Reshaping an antibody against a bacterial carrier domain

The starting design is an antibody Fv modelled against a largely helical face of a bacterial carrier domain-containing protein. Nothing here is measured in a lab: the structures and the verdict on each change are computed predictions.

Target: MDLEKKMELLSELLELEISDFSPETNLDDLEEWDSLAAISYVVMMDEEFGIVANPDDIKKFKTIQDILDTMN

Starting design: VH: EVQLVESGAEVKKPGSSVKVSCKASGDTSLFGAISWVRQAPGQGLEWMGGIALLFGKTNYAQKFQGRVTITADESTSTAYMELSSLRSEDTAVYYCARQEYEADSYYRITLKRAVWGQGTTVTVSS VL: QSALTQPASVSGSLGQSVTISCTGSSSDIVGYNSFSWYQQHPGKAPNLMIYDTSRSSGVSNRFSGSKSGNTASLTISGLQAEDEADYYCSSYPKNLILVFGGGTKLTVL

Computed backbone of the complex, before any changes:
């Protein structure tokens, strides 16, 4: 899956326009990245990538790029 | 089915603390949340705070910030709410509610089910 | 305390329909404006009736929810005596903050 599609998925999941964030965006500065968004990410990883996301790894995410790096 | 059982009624003195437990049965999902909602006699529902079970992330209503602590113990399927510095106006029924979610085609989460405990009466009197 | 405004009371006759409104401000609703409706009988815990515009499992089709902008509506058709209860709307934004309306007492005449 290419970067454009990954960013589109995250845009929908976060309810943000693509122009409102970037791979470098710090998750601590992103109000939309909350506990429900993390659950949403877990569901997306299973449905789109067939991956059972590990909660301990999700806790370590610092930027949008960290999320993008898992979406394979 | 999920069922929530709360701890028994409490009578407390002003200035003390109370800790209410909420034990879930029949649910093994990590993707829920527990909210604590209170109701004073003759009054409406008042959200106090909640905990997302996946990470133990808490949020508190501003009114209770600094007095309320919400925790969860996954090994016993039990959530706790502790309210400190009790006053007579804290006399209320305290409910726990477990929220279960579903995802749409854009992976946005909506509340699909809420299961409530039976309520715990806390009376604060001298 | 409530950013969600409900009428204090509504009434209807057996077999009739009633609608309870719930209006929030845009500043108090975050995300995709999910609304929920709870029914509470005296001495009982609240029970989820409607989430967004969908009925919760086991809820009679006499209960329906709708929304437009900042306003949600609960309509109860074919009123029965057991529908007499308090009804609360709730907004459930993405970040775990629940907001409740002040509640509406439904009286069945």
């Amino acid at each position: 899956m290419d970067l454009e599609k990954k960013m589109e998925l995250l845009s929908e999941l976060l309810e943000l326009e693509i122009s409102d964030f970037s791979p470098e965006t710090n998750l601590d500065d992103l109000e939309e990245w909350d506990s429900l968004a993390a659950i949403s990410y877990v569901v997306m990883m299973d449905e789109e990538f067939g991956i059972v996301a590990n909660p301990d790894d999700i806790k370590k995410f610092k930027t949008i790029q960290d999320i993008l790096d898992t979406m394979n | 089915e999920v069922q929530l059982v709360e701890s028994g009624a409490e009578v407390k003195k002003p200035g003390s603390s109370v800790k209410v437990s909420c034990k879930a049965s029949g649910d093994t999902s990590l993707f829920g949340a527990i909210s604590w909602v209170r109701q004073a006699p003759g009054q409406g529902l008042e959200w106090m705070g909640g905990i997302a079970l996946l990470f133990g992330k808490t949020n508190y209503a501003q009114k209770f910030q600094g007095r309320v602590t919400i925790t969860a113990d996954e090994s016993t399927s039990t959530a706790y709410m502790e309210l400190s510095s009790l006053r007579s106006e804290d006399t209320a029924v305290y409910y726990c509610a477990r929220q279960e979610y579903e995802a749409d085609s854009y992976y946005r989460i909506t509340l699909k089910r809420a299961v409530w405990g039976q309520g715990t009466t806390v009376t604060v009197s001298s | 305390q409530s950013a969600l405004t409900q009428p204090a009371s509504v009434s209807g006759s057996l077999g009739q329909s009633v609608t309870i409104s719930c209006t929030g401000s845009s500043s108090d609703i975050v995300g995709y404006n999910s609304f929920s409706w709870y029914q509470q009988h005296p001495g009982k815990a609240p029970n989820l009736m409607i989430y967004d515009t969908s009925r919760s499992s086991g809820v009679s089709n006499r209960f329906s929810g709708s929304k437009s902008g900042n306003t949600a509506s609960l309509t109860i058709s074919g009123l029965q005596a057991e529908d007499e209860a308090d009804y609360y709307c709730s907004s459930y934004p993405k970040n775990l903050i629940l907001v409740f309306g002040g509640g509406t007492k439904l009286t069945v005449l």

Numbering runs sequentially along each chain and follows no antibody scheme. Heavy-chain F31, in CDR-H1, rests on target I39 and V42, while CDR-H2 covers target A38, P55, I58 and K59. CDR-H3 lies along the target helix running from L36 to E47 and also reaches E12. The light chain meets target E15 and L36.

The first candidate is heavy-chain F55Y/Y107F. F55, in CDR-H2, touches target A38, I58 and K59. Y107, in CDR-H3, lies against target V43, M44 and E47 and hydrogen-bonds to S40 and E48. Does binding survive intact?

Yes, predicted binding is about the same, and the starting design remains the incumbent, the best so far. The pose shifts: heavy-chain Y55 hydrogen-bonds to target W33, while heavy-chain F107, lacking a hydroxyl, loses the E48 bond and settles against target E12, L13, S40 and M44. Gains and losses may cancel.

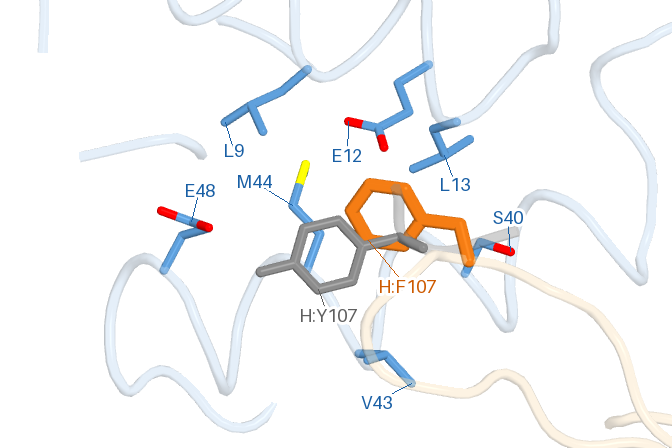
Heavy-chain Y107F near target L13, S40, M44 and E48, with the old side chain gray, the new one orange and target residues blue. Here and below, any dashes link polar atoms that lie close in one sampled model; some don't hold up in repeat predictions, and the text doesn't count them.

Heavy-chain Y106, in CDR-H3, touches target E12, and light-chain Y32, in CDR-L1, touches target E15. If we swap in heavy-chain Y106H and light-chain Y32R, does the binder hold on any differently?

Not really; the modelled hold is as before, and the incumbent stays. The arginine forms a salt bridge with target D34 and leans on L36, but the histidine only grazes target E12 and L13. Heavy-chain Y101 also leaves target L36, so lost packing may offset the new charge pair.

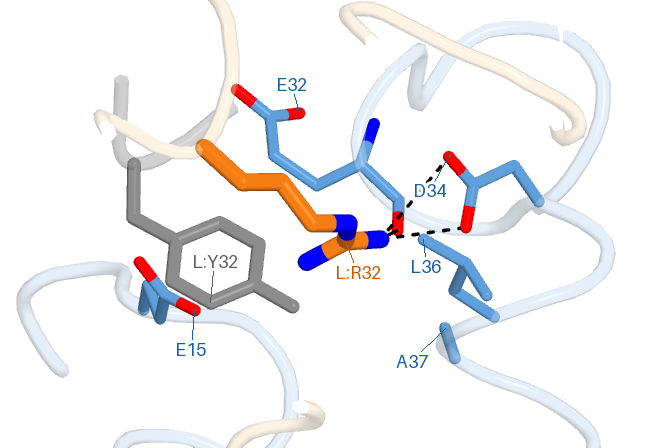
Light-chain Y32R near target E15, D34 and L36, with the old binder laid onto the new pose.

Heavy-chain L54, in CDR-H2, touches only target P55, and heavy-chain Y106 still rests on target E12. Does heavy-chain L54F/Y106N do anything to binding?

Yes, it strengthens predicted binding, and this candidate becomes the incumbent. The phenylalanine spreads across target S35, A38, P55, I58 and K59, while the asparagine hardly reaches target E12. A broad ring plausibly fills this mostly nonpolar patch better than leucine, though either replacement could contribute.

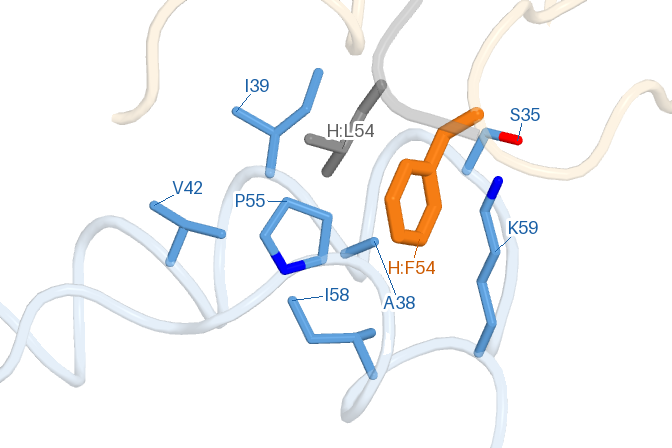
Heavy-chain L54F among target S35, A38, P55, I58 and K59.

Heavy-chain A103, in CDR-H3, touches target V43, while light-chain G31, in CDR-L1, has no steady partner. Is binding preserved, improved or reduced following heavy-chain A103V and light-chain G31R?

Improved, by prediction, and both replacements carry forward. The valine covers target S40 as well as V43, and the arginine just brushes target E15 and E32. Fuller packing against the helix and a positive charge near acidic residues are both plausible causes.

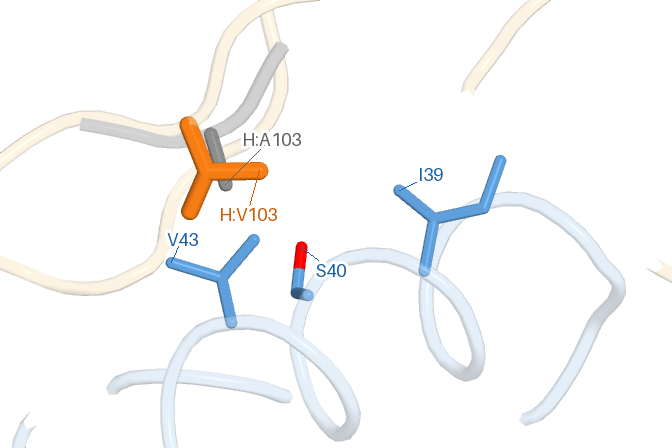
Heavy-chain A103V beside target I39, S40 and V43.

In CDR-H3, heavy-chain R108 forms a salt bridge with target E12 and touches E15, while heavy-chain I109 sits on target L36 and I39. Is heavy-chain R108Y/I109F worth synthesizing for tighter binding?

No, it is predicted to bind far worse and is dropped. The pose shifts, the tyrosine finds no steady partner, and the phenylalanine keeps only target L36. Removing a charge pair while forcing a ring into an isoleucine's space may unseat the loop.

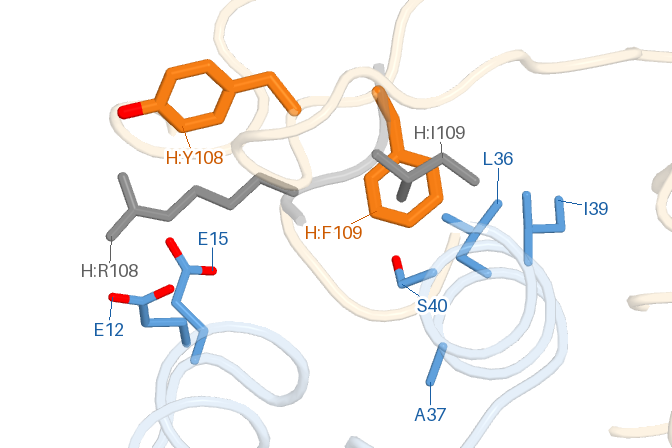
Heavy-chain R108Y/I109F with target E12, E15, L36 and I39.

Heavy-chain K57, in CDR-H2, only grazes target S35. Heavy-chain Y107 now lies against target L9, L13, V43, M44 and E47, with hydrogen bonds to S40 and E48. Does binding survive heavy-chain K57D/Y107K?

Yes, and it is predicted to improve, giving a new incumbent. In a shifted pose, the aspartate hydrogen-bonds to both the backbone and side chain of target S35, despite the like charge of nearby D34. The new lysine touches only target E47. The added hydrogen bonds may outweigh the repulsion, and lysine may suit the acidic end of the helix.

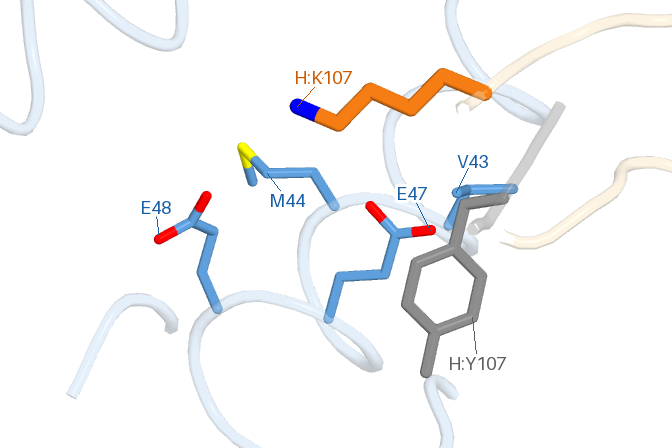
Heavy-chain Y107K near target V43, M44, E47 and E48, with the old binder laid onto the new pose.

Heavy-chain A52, in CDR-H2, just reaches target S35, and light-chain K94, in CDR-L3, makes no lasting contact. With heavy-chain A52L and light-chain K94R swapped in, does the binder hold on any differently?

Yes, its predicted hold is far weaker, so the incumbent stands. The leucine presses on target S35 and L36, while the arginine merely brushes L36. The added contact may amount to crowding where there is room only for a small side chain.

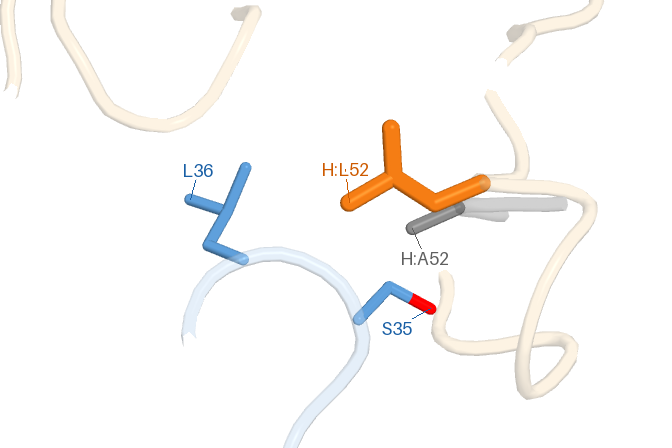
Heavy-chain A52L beside target S35 and L36.

Light-chain R31 now forms a salt bridge with target E15, while light-chain P93, in CDR-L3, has no steady contact. Does light-chain R31G/P93L do anything to binding at all?

Not really; the computed effect is neutral, and neither replacement is kept. Neither new residue engages the target. The salt bridge appears dispensable, perhaps because water competes well for charges at an interface's edge.

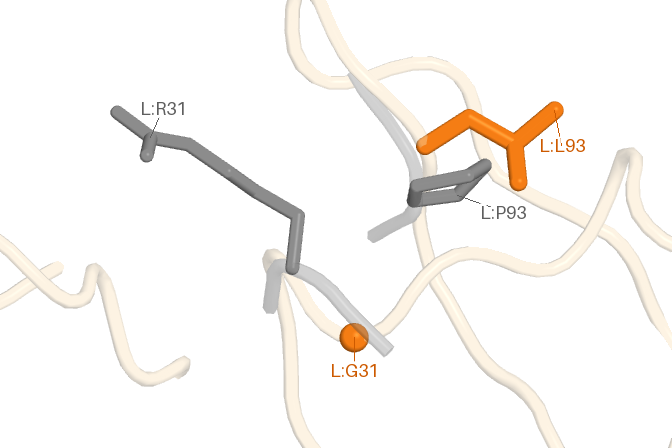
Light-chain R31G/P93L, with the old binder laid onto the new pose and no target residue close enough to draw.

Heavy-chain L30, in CDR-H1, rests on target P55, and heavy-chain F54 spans target S35, A38, P55, I58 and K59. Is binding preserved, improved or reduced following heavy-chain L30F/F54Y?

Greatly reduced, in the prediction, and the candidate is discarded. The new phenylalanine still touches target P55. The tyrosine loses target S35 but keeps the rest of the patch and hydrogen-bonds to the P55 backbone. These modest contact changes do not explain so large a drop.

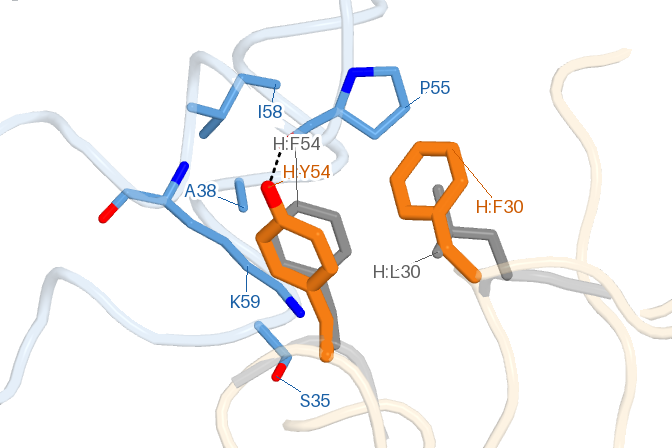
Heavy-chain L30F/F54Y with target S35, A38, P55, I58 and K59.

Another candidate pairs heavy-chain L30I with light-chain R31Y, replacing the leucine on target P55 and the arginine bridged to target E15. Is it worth synthesizing for tighter binding?

Probably not; predicted binding looks unchanged, and the incumbent stays. The isoleucine keeps the contact with target P55, as a similar aliphatic residue might, and the tyrosine finds no steady partner. Again the salt bridge seems to matter little.

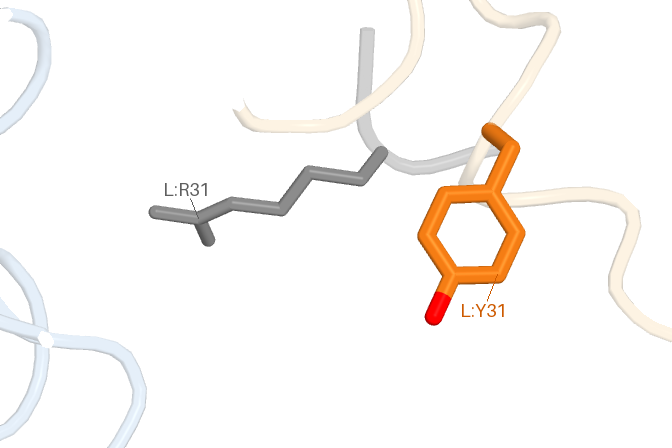
Light-chain R31Y, with the old binder laid onto the new pose and no target residue near enough to draw.

Heavy-chain T28, in CDR-H1, has no steady contact, and heavy-chain A52 skims target S35. Does binding survive heavy-chain T28I/A52L intact?

No, it is predicted to weaken sharply, and the pair is rejected. The isoleucine stays off the target, while the leucine again presses on target S35 and L36. Two large losses with different companions point to A52L, probably through crowding, although it is not tested alone.

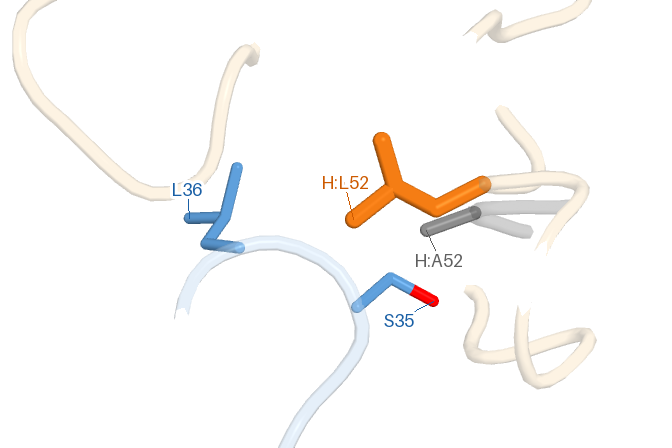
Heavy-chain A52L with target S35 and L36.

Heavy-chain F54 covers the patch around target A38, P55 and I58, whereas heavy-chain N106 now has no steady partner. If we swap in heavy-chain F54L/N106Y, restoring both starting residues, does the hold change?

Yes, the modelled hold loosens, so the incumbent stands. The leucine reaches only target K59, and the tyrosine settles on target V43 and M44. Those new contacts apparently cannot replace the ring's coverage, though the tyrosine may carry a cost of its own.

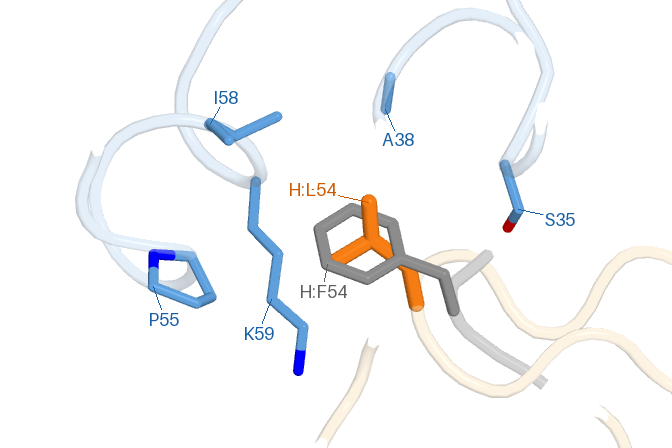
Heavy-chain F54L among target S35, A38, P55, I58 and K59.

Light-chain Y32 now rests on target L36, and heavy-chain N106 remains unengaged. Does heavy-chain N106Y with light-chain Y32R do anything to binding?

Yes, it weakens predicted binding, and neither is kept. The arginine trades target L36 for a salt bridge with E15, and the new tyrosine makes no lasting contact. Losing L36 may matter, since the earlier, neutral candidate with this arginine did touch it. However, N106Y also appears in the preceding loss, so the blame is uncertain.

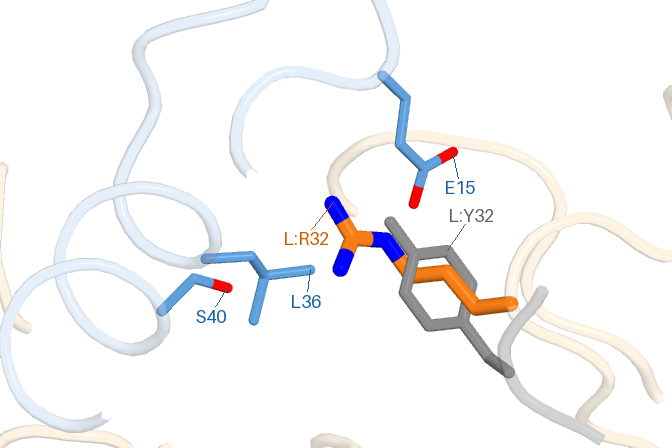
Light-chain Y32R near target E15, L36 and S40.

Heavy-chain K107 touches target E47, and light-chain R31 pairs with target E15. Is binding preserved, improved or reduced following heavy-chain K107Y and light-chain R31G?

Reduced, as computed, and the incumbent stays. The glycine loses the salt bridge, while the tyrosine regains broad packing and hydrogen bonds to target S40 and E48. Because R31G is tolerated in an earlier candidate, suspicion falls on K107Y. Its richer contacts do not explain the loss; removing positive charge near an acidic surface might.

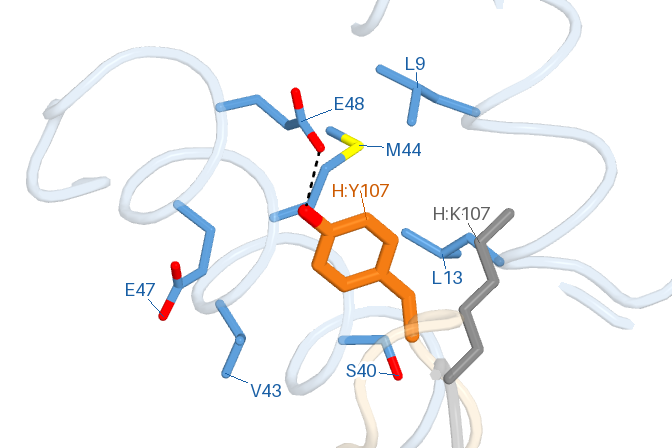
Heavy-chain K107Y near target S40, M44, E47 and E48, with the old binder laid onto the new pose.

Heavy-chain L30 lies on target P55, and heavy-chain D57 touches target D34 and hydrogen-bonds to S35. Is heavy-chain L30T/D57Y worth synthesizing for tighter binding?

No, it is expected to bind far worse and is set aside. The pose shifts, the threonine leaves target P55, and the tyrosine lies against target S35 and K59 without the aspartate's hydrogen bonds. Heavy-chain F55 also loses its backbone bond to target S35, suggesting that a whole polar network comes apart.

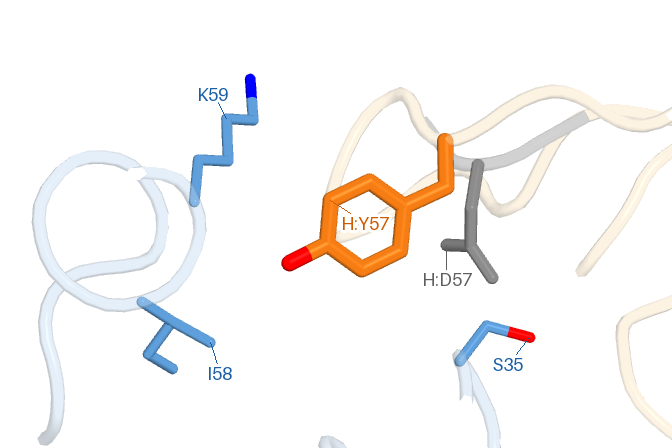
Heavy-chain D57Y near target S35, I58 and K59, with the old binder laid onto the new pose.

Heavy-chain V103 sits on target V43, and heavy-chain D57 bonds to target S35. Does binding survive heavy-chain D57Q/V103Y intact?

No, predicted binding falls steeply, and the incumbent stands. The tyrosine still touches target V43, but the glutamine only skims target D34 and S35. Heavy-chain F54 loses its contact with that serine, and heavy-chain F55 its backbone bond to it. The same network is disrupted with both replacements of D57, making it the likely cause, though the tyrosine's bulk may contribute.

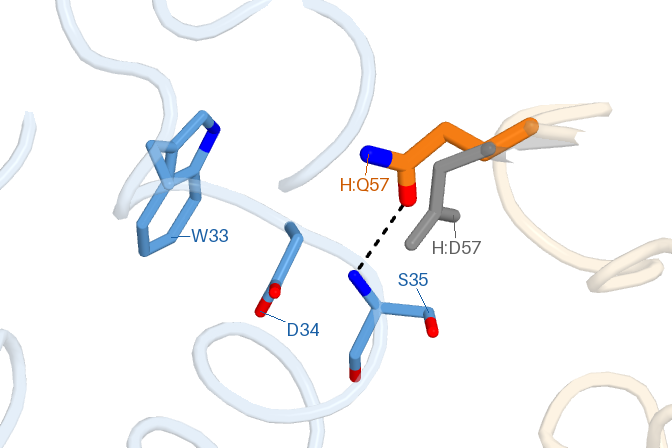
Heavy-chain D57Q beside target W33, D34 and S35.

The best design overall carries heavy-chain L54F/K57D/A103V/Y106N/Y107K and light-chain G31R. It is predicted to bind far better than the start, with moderate confidence in the modelled interface.

Final design: VH: EVQLVESGAEVKKPGSSVKVSCKASGDTSLFGAISWVRQAPGQGLEWMGGIALFFGDTNYAQKFQGRVTITADESTSTAYMELSSLRSEDTAVYYCARQEYEVDSNKRITLKRAVWGQGTTVTVSS VL: QSALTQPASVSGSLGQSVTISCTGSSSDIVRYNSFSWYQQHPGKAPNLMIYDTSRSSGVSNRFSGSKSGNTASLTISGLQAEDEADYYCSSYPKNLILVFGGGTKLTVL

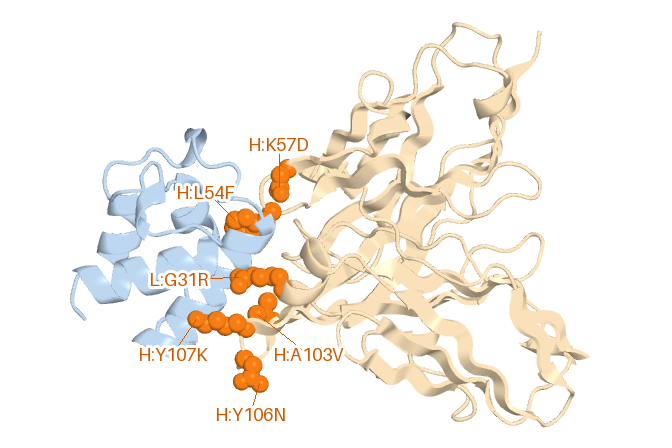
The whole final complex, with the target pale blue, the binder pale orange and side chains that differ from the start as orange spheres.

Since replacements come in pairs, what this target wants at any one position is an inference. The predictions favor a CDR-H2 fitted closely around target S35: a small residue at heavy-chain 52, phenylalanine at 54 over target A38, P55 and I58, and hydrogen bonds to the serine from heavy-chain D57 and the F55 backbone. They also favor nonpolar cover, with an aliphatic residue at heavy-chain 30 on target P55, heavy-chain F31 on target I39 and V42, heavy-chain V103 on target V43, and heavy-chain I109 and light-chain Y32 on target L36. Lysine appears preferable to tyrosine at heavy-chain 107, near target E47, while light-chain 31 is permissive.

On the heavy chain, the predictions disfavor leucine at 52, giving up aspartate at 57, returning tyrosine to 106, and the aromatic pairs L30F/F54Y and R108Y/I109F. A bigger side chain with more contacts is no guarantee of better predicted binding here.